# Reading a Helical Surface: A Two-Helix Minibinder on a STAS/SEC14 Domain

A single methionine draws more of this binder than any other residue of the site. Four side chains of the starting design lean on it, from both of the binder's helices. It belongs to the target, a STAS/SEC14 domain-containing protein from Hymenobacteraceae, and the binder is a minibinder of 66 residues.

Target, STAS/SEC14 domain-containing protein: MSQLTTAHATMSWREEDSVLIAKWCGAVFSRELKQIAQALLEKTQEFKLNKWFLHLEEMQDIDFQDENWLSTVWLENFLSLPIYKLALIPSQYLDNQMSIEQLIKVAQVMKPLEVQYFTEEQEALSWLNEKANTDPLAYFTQN

Starting binder design: MSELERRRIRRRRRRQAIMDNVIEKAAKEYDRARDESDDDDDDAEARARAAFLRAISSAIQLLYNL

Co-folded model of the target and the binder:
Amino acid sequence: MSQLTTAHATMSWREEDSVLIAKWCGAVFSRELKQIAQALLEKTQEFKLNKWFLHLEEMQDIDFQDENWLSTVWLENFLSLPIYKLALIPSQYLDNQMSIEQLIKVAQVMKPLEVQYFTEEQEALSWLNEKANTDPLAYFTQN
Amino acid sequence: MSELERRRIRRRRRRQAIMDNVIEKAAKEYDRARDESDDDDDDAEARARAAFLRAISSAIQLLYNL
Repeated sequence: MSQLTTAHATMSWREEDSVLIAKWCGAVFSRELKQIAQALLEKTQEFKLNKWFLHLEEMQDIDFQDENWLSTVWLENFLSLPIYKLALIPSQYLDNQMSIEQLIKVAQVMKPLEVQYFTEEQEALSWLNEKANTDPLAYFTQN
Repeated sequence: MSELERRRIRRRRRRQAIMDNVIEKAAKEYDRARDESDDDDDDAEARARAAFLRAISSAIQLLYNL
């Protein structure tokens, strides 16, 4: 299992499922937030991942300067990624959850992105790994 | 809950409501710009995206000072 850990977050990815998993474990200051956000972009590009699970329950408030950077500079790079499914466990902190929902609203204006919220990790991972992809040739080929 | 906490919550909710309105208006303008562009104009979508992101950035910076 491939993994990257910061002081207050972990990130892992499963190439066979094409999924990136990020979990916040505490308060994240601006520098660490930018490290995590940049790593999300870099690992998604490097391993050609197309689904994200973000466990934000412990993620604390984002200041205005970080919110602006995420909604502009960072988001522009996110839009170029092949991510089409995003599962979240929402932040327990109302201010932070409102900021995340704003970012998602902005992204969905410009990108076809399926987003769902969950209360349990296994439910989120199950939804991300659903075989909704139908190769028309698959059920026509019987060998 | 203290009165200071109530005032903080009300201020944040007001800022979020303003931001939601900005996003909605900018999204309509983004959609209109795309609908009016030529099918072959790849730069039109990029220009519409940039204009949308500039509107969002301007609103965030304005609200930061409130």

The methionine is the target's M110. Beside it lie the target's V106 and V109, which make a greasy strip with it. Around the strip the target turns polar and charged, with D95 and K105 on one side and E76 and N68 on the other. The binder's helix 1 places R8 and R12 at D95, D20 at K105, and I23, A27 and Y30 along the strip. Its helix 2 brings R49, F52, L53 and I56 to the strip and its surroundings, S57 and I60 to N68, and Y64 to the target's F64.

All structures and binding effects described here are computed, and no experiment has tested them. Each variant is built on the parent, meaning the best design so far.

## Helix 2 beside L79 and M110

The first substitution is R49L, near the start of the binder's helix 2. The R49L variant shows reduced predicted binding to the target, by a plain margin, and the parent is kept. In the parent, R49 lies against the target's L79 and M110. The model cannot place L49 reliably. Leucine is shorter and uncharged, so it may cover these two residues less well.

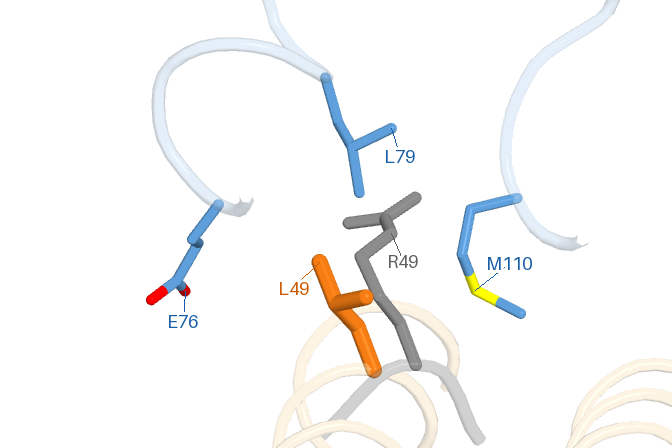
R49L on the binder (old side chain gray, new one orange), with the target's E76, L79 and M110 in blue. These views use one predicted model apiece and draw its polar contacts as dashes; the text follows the consensus of the predictions, so the two can differ.

The next variant joins R49D with F52Y, one turn further along helix 2. Binding to the target under this pair is predicted to be severely impaired, and the parent stands. F52 packs against the target's V106, V109 and M110, and neither new side chain settles into a dependable position. Aspartate is short and acidic, and tyrosine brings a hydroxyl to a greasy strip. Either could be at fault, and the pair cannot be separated.

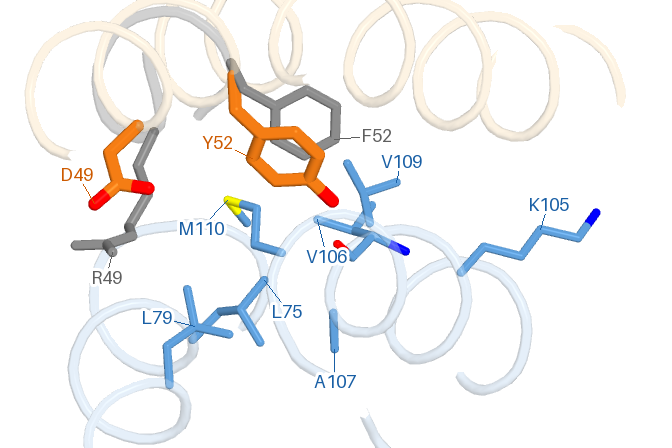
F52Y and R49D, the variant laid onto the earlier design's pose, with the target's L75, L79, K105, V106, A107, V109 and M110.

## Helix 1 beside V109

A27G changes a small residue in the binder's helix 1. A27G seems to enhance affinity, with a large predicted gain, and it becomes the new parent. A27 packs on the target's V109, whereas G27 makes only slight contact there. The contacts therefore do not explain the gain, all the more because glycine usually loosens a helix. Relief of crowding beside V109 is one possible reason.

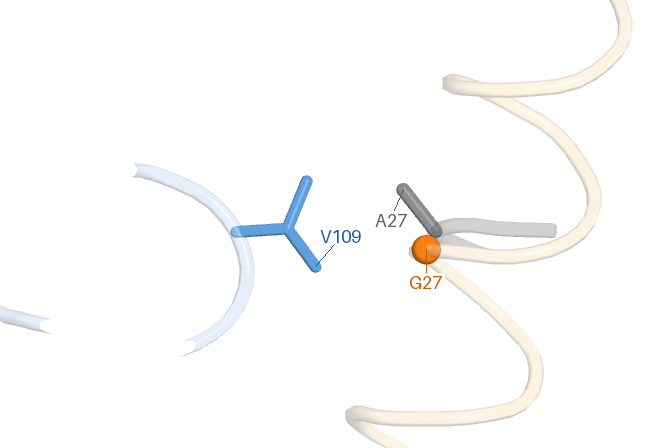
A27G on the binder, with the target's V109.

## The strip of V106, V109 and M110

L53N replaces a greasy residue of helix 2 with a polar one. With L53N, the predicted affinity of the binder for the target falls steeply, and the parent is unchanged. L53 packs on the target's E76 and M110. In the variant the whole binder adopts a different pose, where N53 hydrogen-bonds to the backbone of the target's V115 and Y117 and to Q116, which it also touches. Asparagine is poorly suited to a greasy surface, which may be why the original placement is lost.

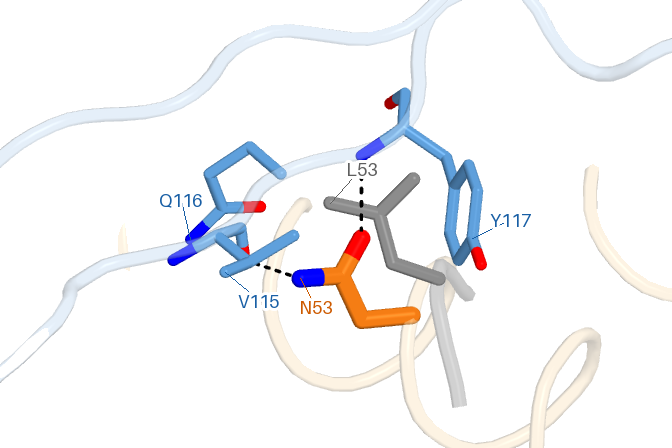
L53N, the old binder laid onto the new pose, with the target's V115, Q116 and Y117.

Y30S, on helix 1, is paired with I60T, on helix 2. The computed verdict on Y30S with I60T is strongly reduced binding, and the parent carries on. Y30 packs on the target's V109 and M110, and I60 on F64 and N68. Neither replacement has a trustworthy position in the model. Both are smaller and more polar, so lost greasy contact is a likely reason, though the share of each is unknown.

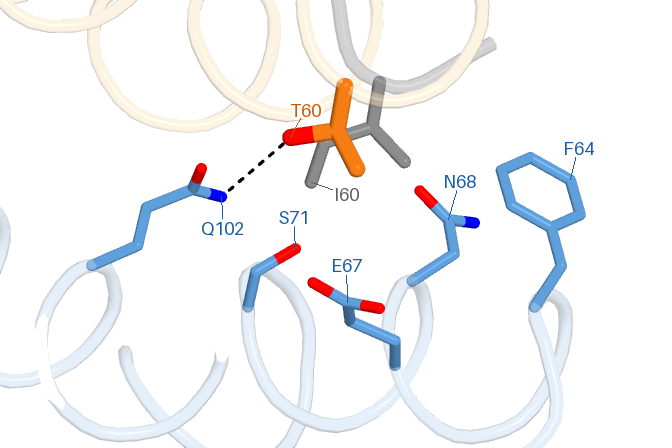
I60T on the binder, with the target's F64, E67, N68, S71 and Q102.

## The faces of both helices

Three substitutions come together next: M19R and G27Q in helix 1, and I56V in helix 2. The variant shows much reduced predicted binding to the target, and the parent remains. M19 packs on the target's Q102, G27 hardly meets V109, and I56 packs on V106. All three new side chains are left without a firm placement. Arginine and glutamine are far bulkier than glycine or more polar than methionine, so a poor fit is plausible, but no single change can be blamed.

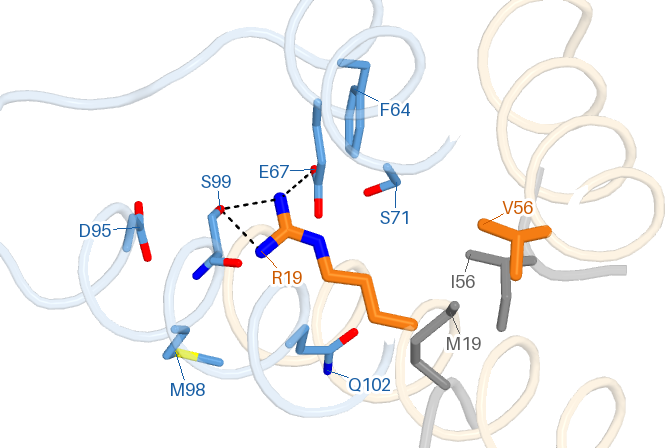
M19R and I56V on the binder, with the target's F64, E67, S71, D95, M98, S99 and Q102.

R12K, G27P and I60R form the next variant. Binding to the target under these three is predicted to be severely impaired, and the parent holds. R12 forms a salt bridge with the target's D95 and packs on L94, D95 and M98, while I60 rests on F64 and N68. None of the replacements can be positioned with confidence. Proline commonly disrupts a helix, which makes G27P a suspect, but the other two changes are not cleared.

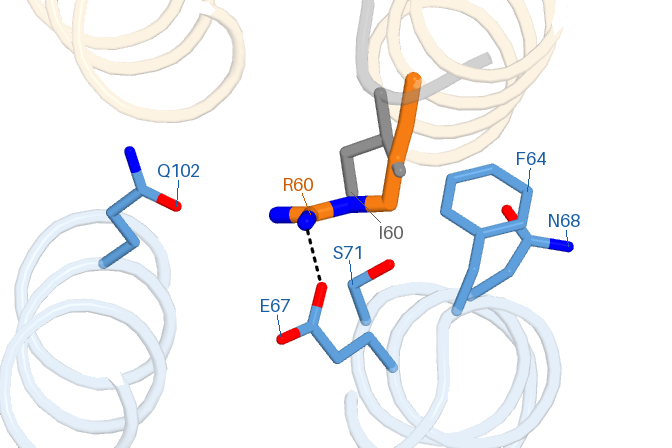
I60R on the binder, with the target's F64, E67, N68, S71 and Q102.

D20G on helix 1 is combined with F52I on helix 2. The two together seem to diminish affinity, with a large predicted loss, so the parent stays. D20's salt bridge with the target's K105 disappears, because glycine has no side chain to make one. I52 keeps M110 but gives up V106 and V109, perhaps because it is smaller than phenylalanine. Nearby, the binder's L53 exchanges M110 for L75. Both losses are plausible causes.

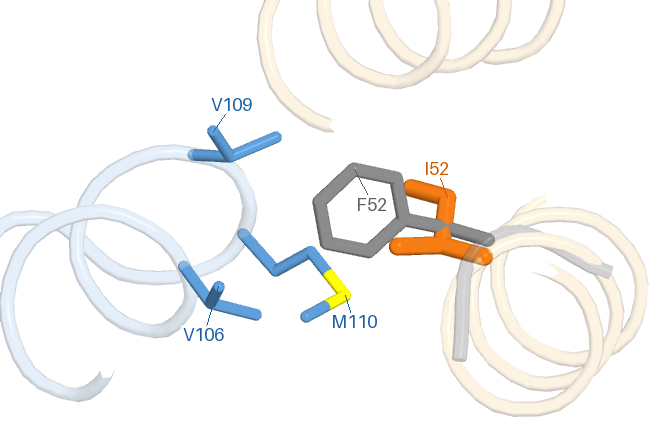
F52I on the binder, with the target's V106, V109 and M110.

R49F and S57D both fall on helix 2. With R49F and S57D, the predicted affinity of the binder for the target drops sharply, and the parent is retained. R49 covers the target's L79 and M110, and S57 hydrogen-bonds to N68. The model is unsure where either new side chain goes. Phenylalanine removes a positive charge and aspartate adds a negative one, so the change in charge may matter at either position.

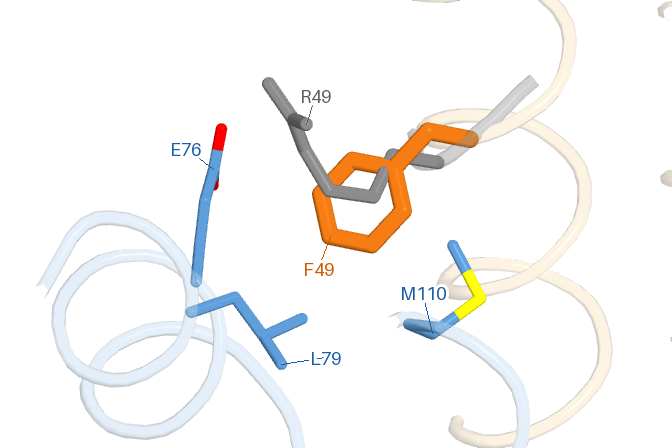
R49F on the binder, with the target's E76, L79 and M110.

L53M exchanges one greasy side chain for another. The predicted verdict on L53M is reduced binding, a plain loss rather than a large one, and the parent is kept. M53 still packs on the target's M110 but meets T72 instead of E76. The binder's I60 and Q61 also lose their contact with the target's F64. Methionine is more flexible than leucine, which may make it a looser fit here.

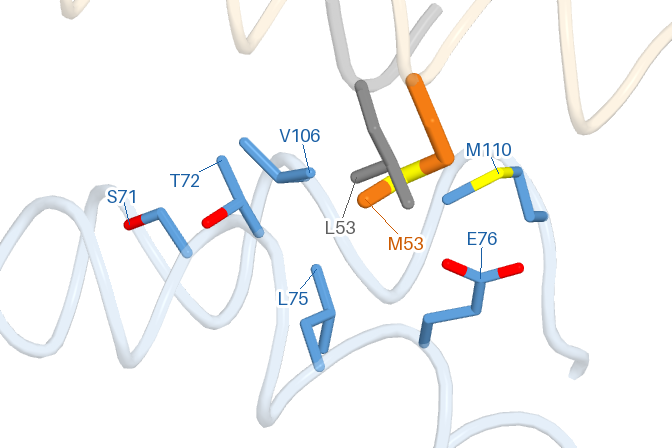
L53M on the binder, with the target's S71, T72, L75, E76, V106 and M110.

## From M98 to the far end of helix 2

Q16N, on helix 1, is joined by R49K. This variant shows much reduced predicted binding to the target, and the parent persists. N16 gives up the target's M98 for a hydrogen bond to Q102, while K49 still packs on L79 and M110. Elsewhere the binder's I9 gains L94, R12 gains a salt bridge with E67 and R13 gains M98, but Y30 loses V109. With so much gained, the contacts do not account for the size of the loss.

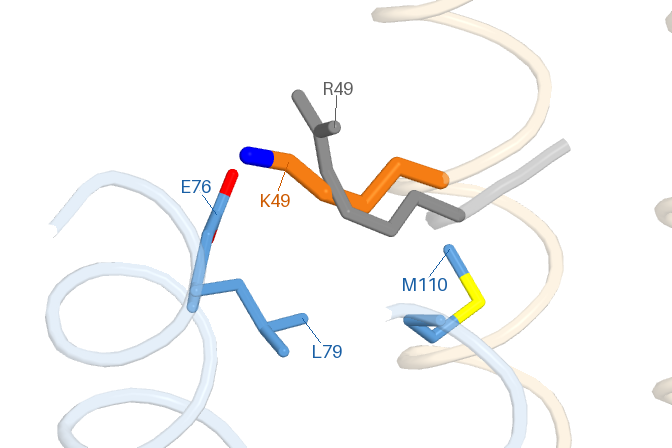
R49K on the binder, with the target's E76, L79 and M110.

Y30F is tried with Y64K, near the end of helix 2. Under this pair, binding to the target is predicted to be badly impaired, and the parent is unaltered. F30 holds the target's M110 but loses V109. K64 still packs on the target's F64, although it replaces an aromatic ring with a charged chain, which may suit that partner less. The tyrosine hydroxyl at position 30 may also matter, but the two effects are not separated.

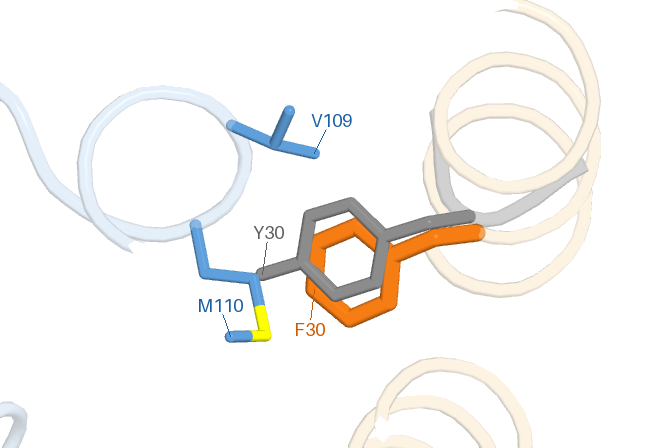
Y30F on the binder, with the target's V109 and M110.

M19L and S57R make up the next variant. Together they seem to diminish affinity, again with a large predicted loss, and the parent stays in place. M19 packs on the target's Q102 and S57 hydrogen-bonds to N68, and neither replacement finds a clear position. Arginine is much larger than serine and carries a charge, so crowding near N68 is a reasonable guess. M19L could contribute as well.

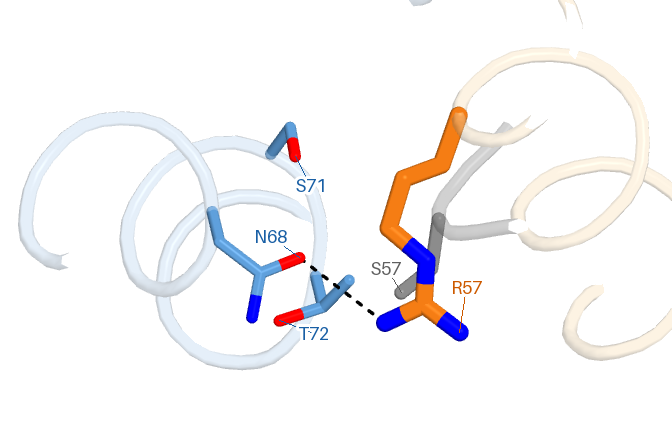
S57R on the binder, with the target's N68, S71 and T72.

R12A and I23T both alter helix 1. With R12A and I23T, the predicted affinity of the binder for the target falls, by a plain margin, and the parent remains. A12 keeps only the target's M98. The salt bridge with D95 is gone, as it must be once the charge is removed, and so is the packing on L94 and D95. T23 still touches V106. The missing charge pair is a likely factor, although threonine's added polarity may play a part.

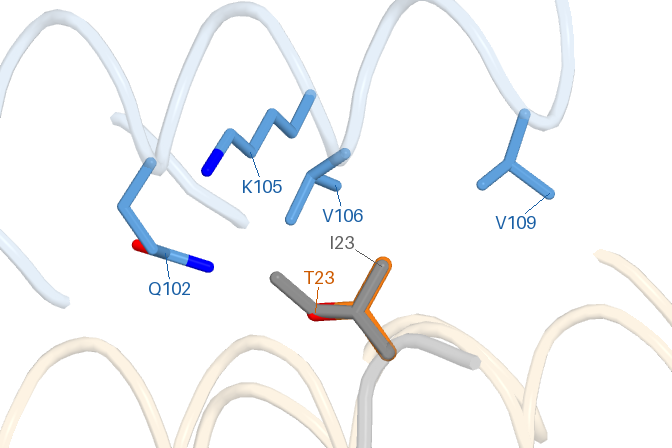
I23T on the binder, with the target's Q102, K105, V106 and V109.

## The M98 edge and the loop

Q16K is combined with D38G and D40G, two changes in the loop between the binder's helices. The predicted verdict on the three is improved binding, by a plain margin, and the variant becomes the new parent. K16 packs on the target's M98 as Q16 did, yet it brings a positive charge close to the target's K105, which should be unfavorable. The loop residues have no lasting contact with the target before or after. The contacts do not explain the gain, and no one substitution can claim it.

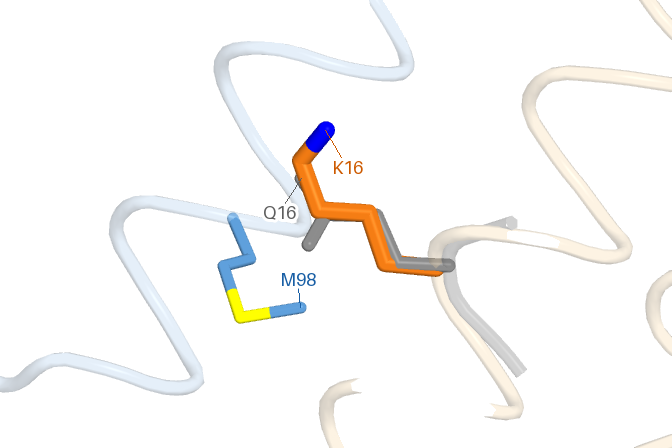
Q16K on the binder, with the target's M98.

## Helix 2 from E76 to F64

R49M, F52R and S57Y change three contact residues of helix 2. This variant shows much reduced predicted binding to the target, and the parent is kept. In this parent R49 also forms a salt bridge with the target's E76, besides packing on L79 and M110. Methionine cannot make that charge pair, and F52R sets a charge against a greasy strip. None of the three new side chains has a reliable position, so the blame stays shared.

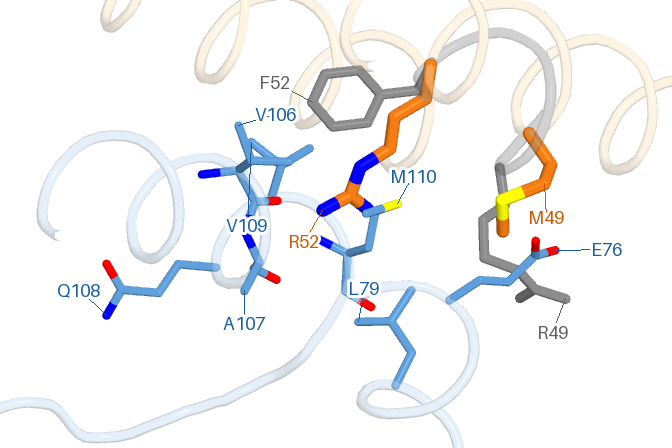
F52R and R49M, the variant laid onto the earlier design's pose, with the target's E76, L79, V106, A107, Q108, V109 and M110.

F52Y returns, now with I60R. Binding to the target under the pair is predicted to be severely impaired, and the parent stands. F52 packs on the target's V106, V109 and M110, and I60 on E67 and N68. Both replacements are poorly defined in the model. Each adds polarity where the parent is greasy, a plausible reason for the loss. The nearby E67 might have welcomed an arginine, but no such pairing is seen.

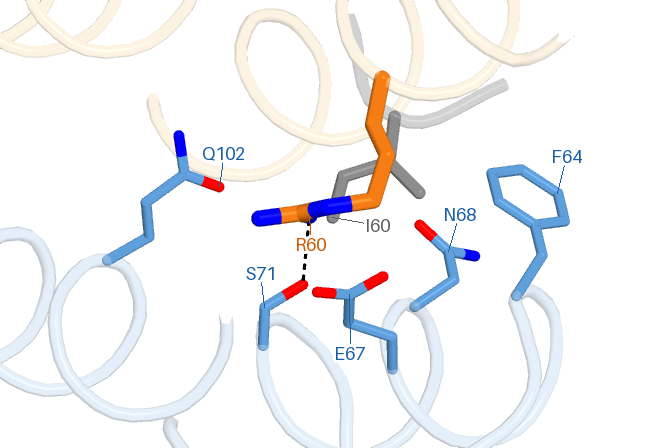
I60R on the binder, with the target's F64, E67, N68, S71 and Q102.

K25T, on helix 1, accompanies Q61F, on helix 2. The pair seems to enhance affinity, with a plain predicted gain, and becomes the new parent. Position 25 has no steady contact with the target in either form. Q61 only grazes the target's N68, whereas F61 packs on both F64 and N68, and the binder's I23 now reaches K105. An aromatic ring facing the target's F64 is a likely source of the gain, though K25T is not excluded.

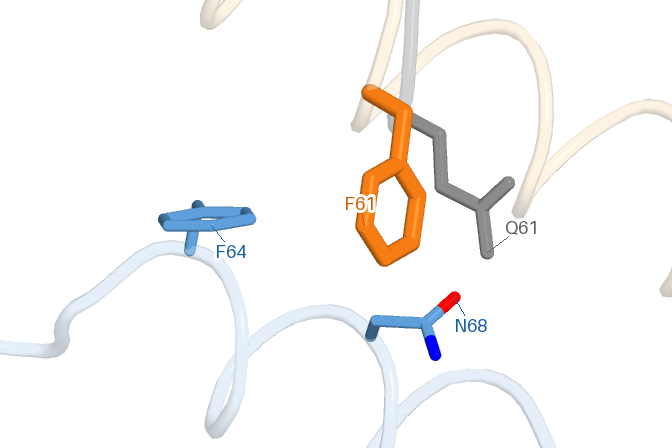
Q61F on the binder, with the target's F64 and N68.

K16Y, I56V and F61W are made together. With these three, the predicted affinity of the binder for the target falls steeply, and the parent is not replaced. Y16 stays on the target's M98, gains a hydrogen bond to S99 and removes the like charge near K105. V56 still packs on V106. W61, however, loses F64 and only brushes N68, while the binder's R49 loses its salt bridge with E76. Tryptophan may be too large for this spot, but the other changes could contribute.

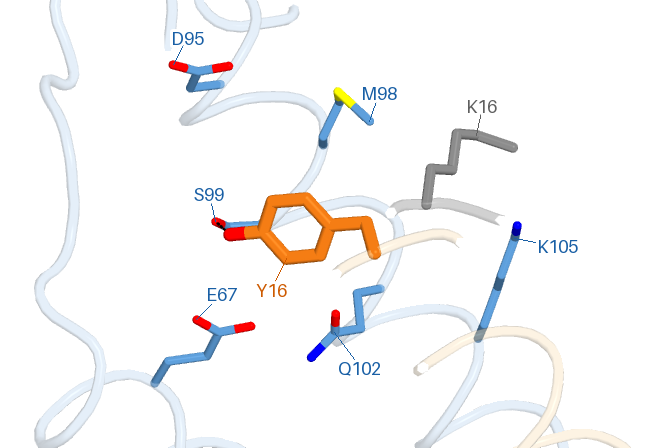
K16Y on the binder, with the target's E67, D95, M98, S99, Q102 and K105.

The best design overall is therefore the variant that added K25T and Q61F. It also carries A27G, Q16K, D38G and D40G, and its predicted binding is far better than that of the starting design.

Final binder design: MSELERRRIRRRRRRKAIMDNVIETAGKEYDRARDESGDGDDDAEARARAAFLRAISSAIFLLYNL

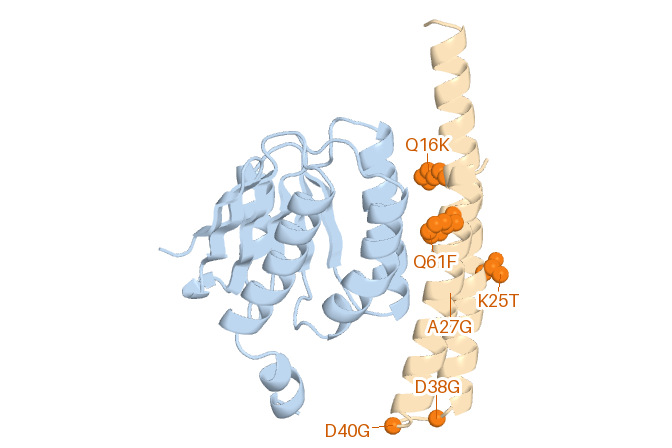
The whole final complex, target pale blue and binder pale orange, with the side chains that differ from the start as orange spheres.

## What this target wants from a binder

The predictions favor a greasy center with charges at its edges. Facing the target's V106, V109 and M110, they favor leucine at position 53, where asparagine and methionine each lose on their own. They also favor phenylalanine at 52 and tyrosine at 30, though every replacement there was tested alongside other changes. Isoleucine at 23, 56 and 60 belongs to the same pattern, with the same doubt.

At position 49 they favor arginine, long enough to cover L79 and M110 and charged to pair with E76. Leucine loses there alone, and aspartate, phenylalanine, lysine and methionine lose in company. At the other edge, R12 facing D95 and D20 facing K105 are best kept, since the variants that remove these charges are predicted to bind less well. R8 also pairs with D95 but was never varied.

Beside V109, glycine at 27 has the clearest support of any change, while glutamine and proline appear only in losing combinations. Near N68, a small serine at 57 is favored over aspartate, arginine or tyrosine, and near Q102, methionine at 19 over arginine or leucine, all from combined changes. Phenylalanine at 61 is favored for reaching F64, and tyrosine at 64 appears worth keeping. Lysine at 16 and the loop glycines arrived together, so their separate worth is open.

What the predictions advise against is polarity or charge on the greasy strip, bulk at position 27, and the loss of charges that face an opposite charge on the target. They also warn that keeping a contact is not enough: several variants hold on to most of theirs and are still predicted to bind less well.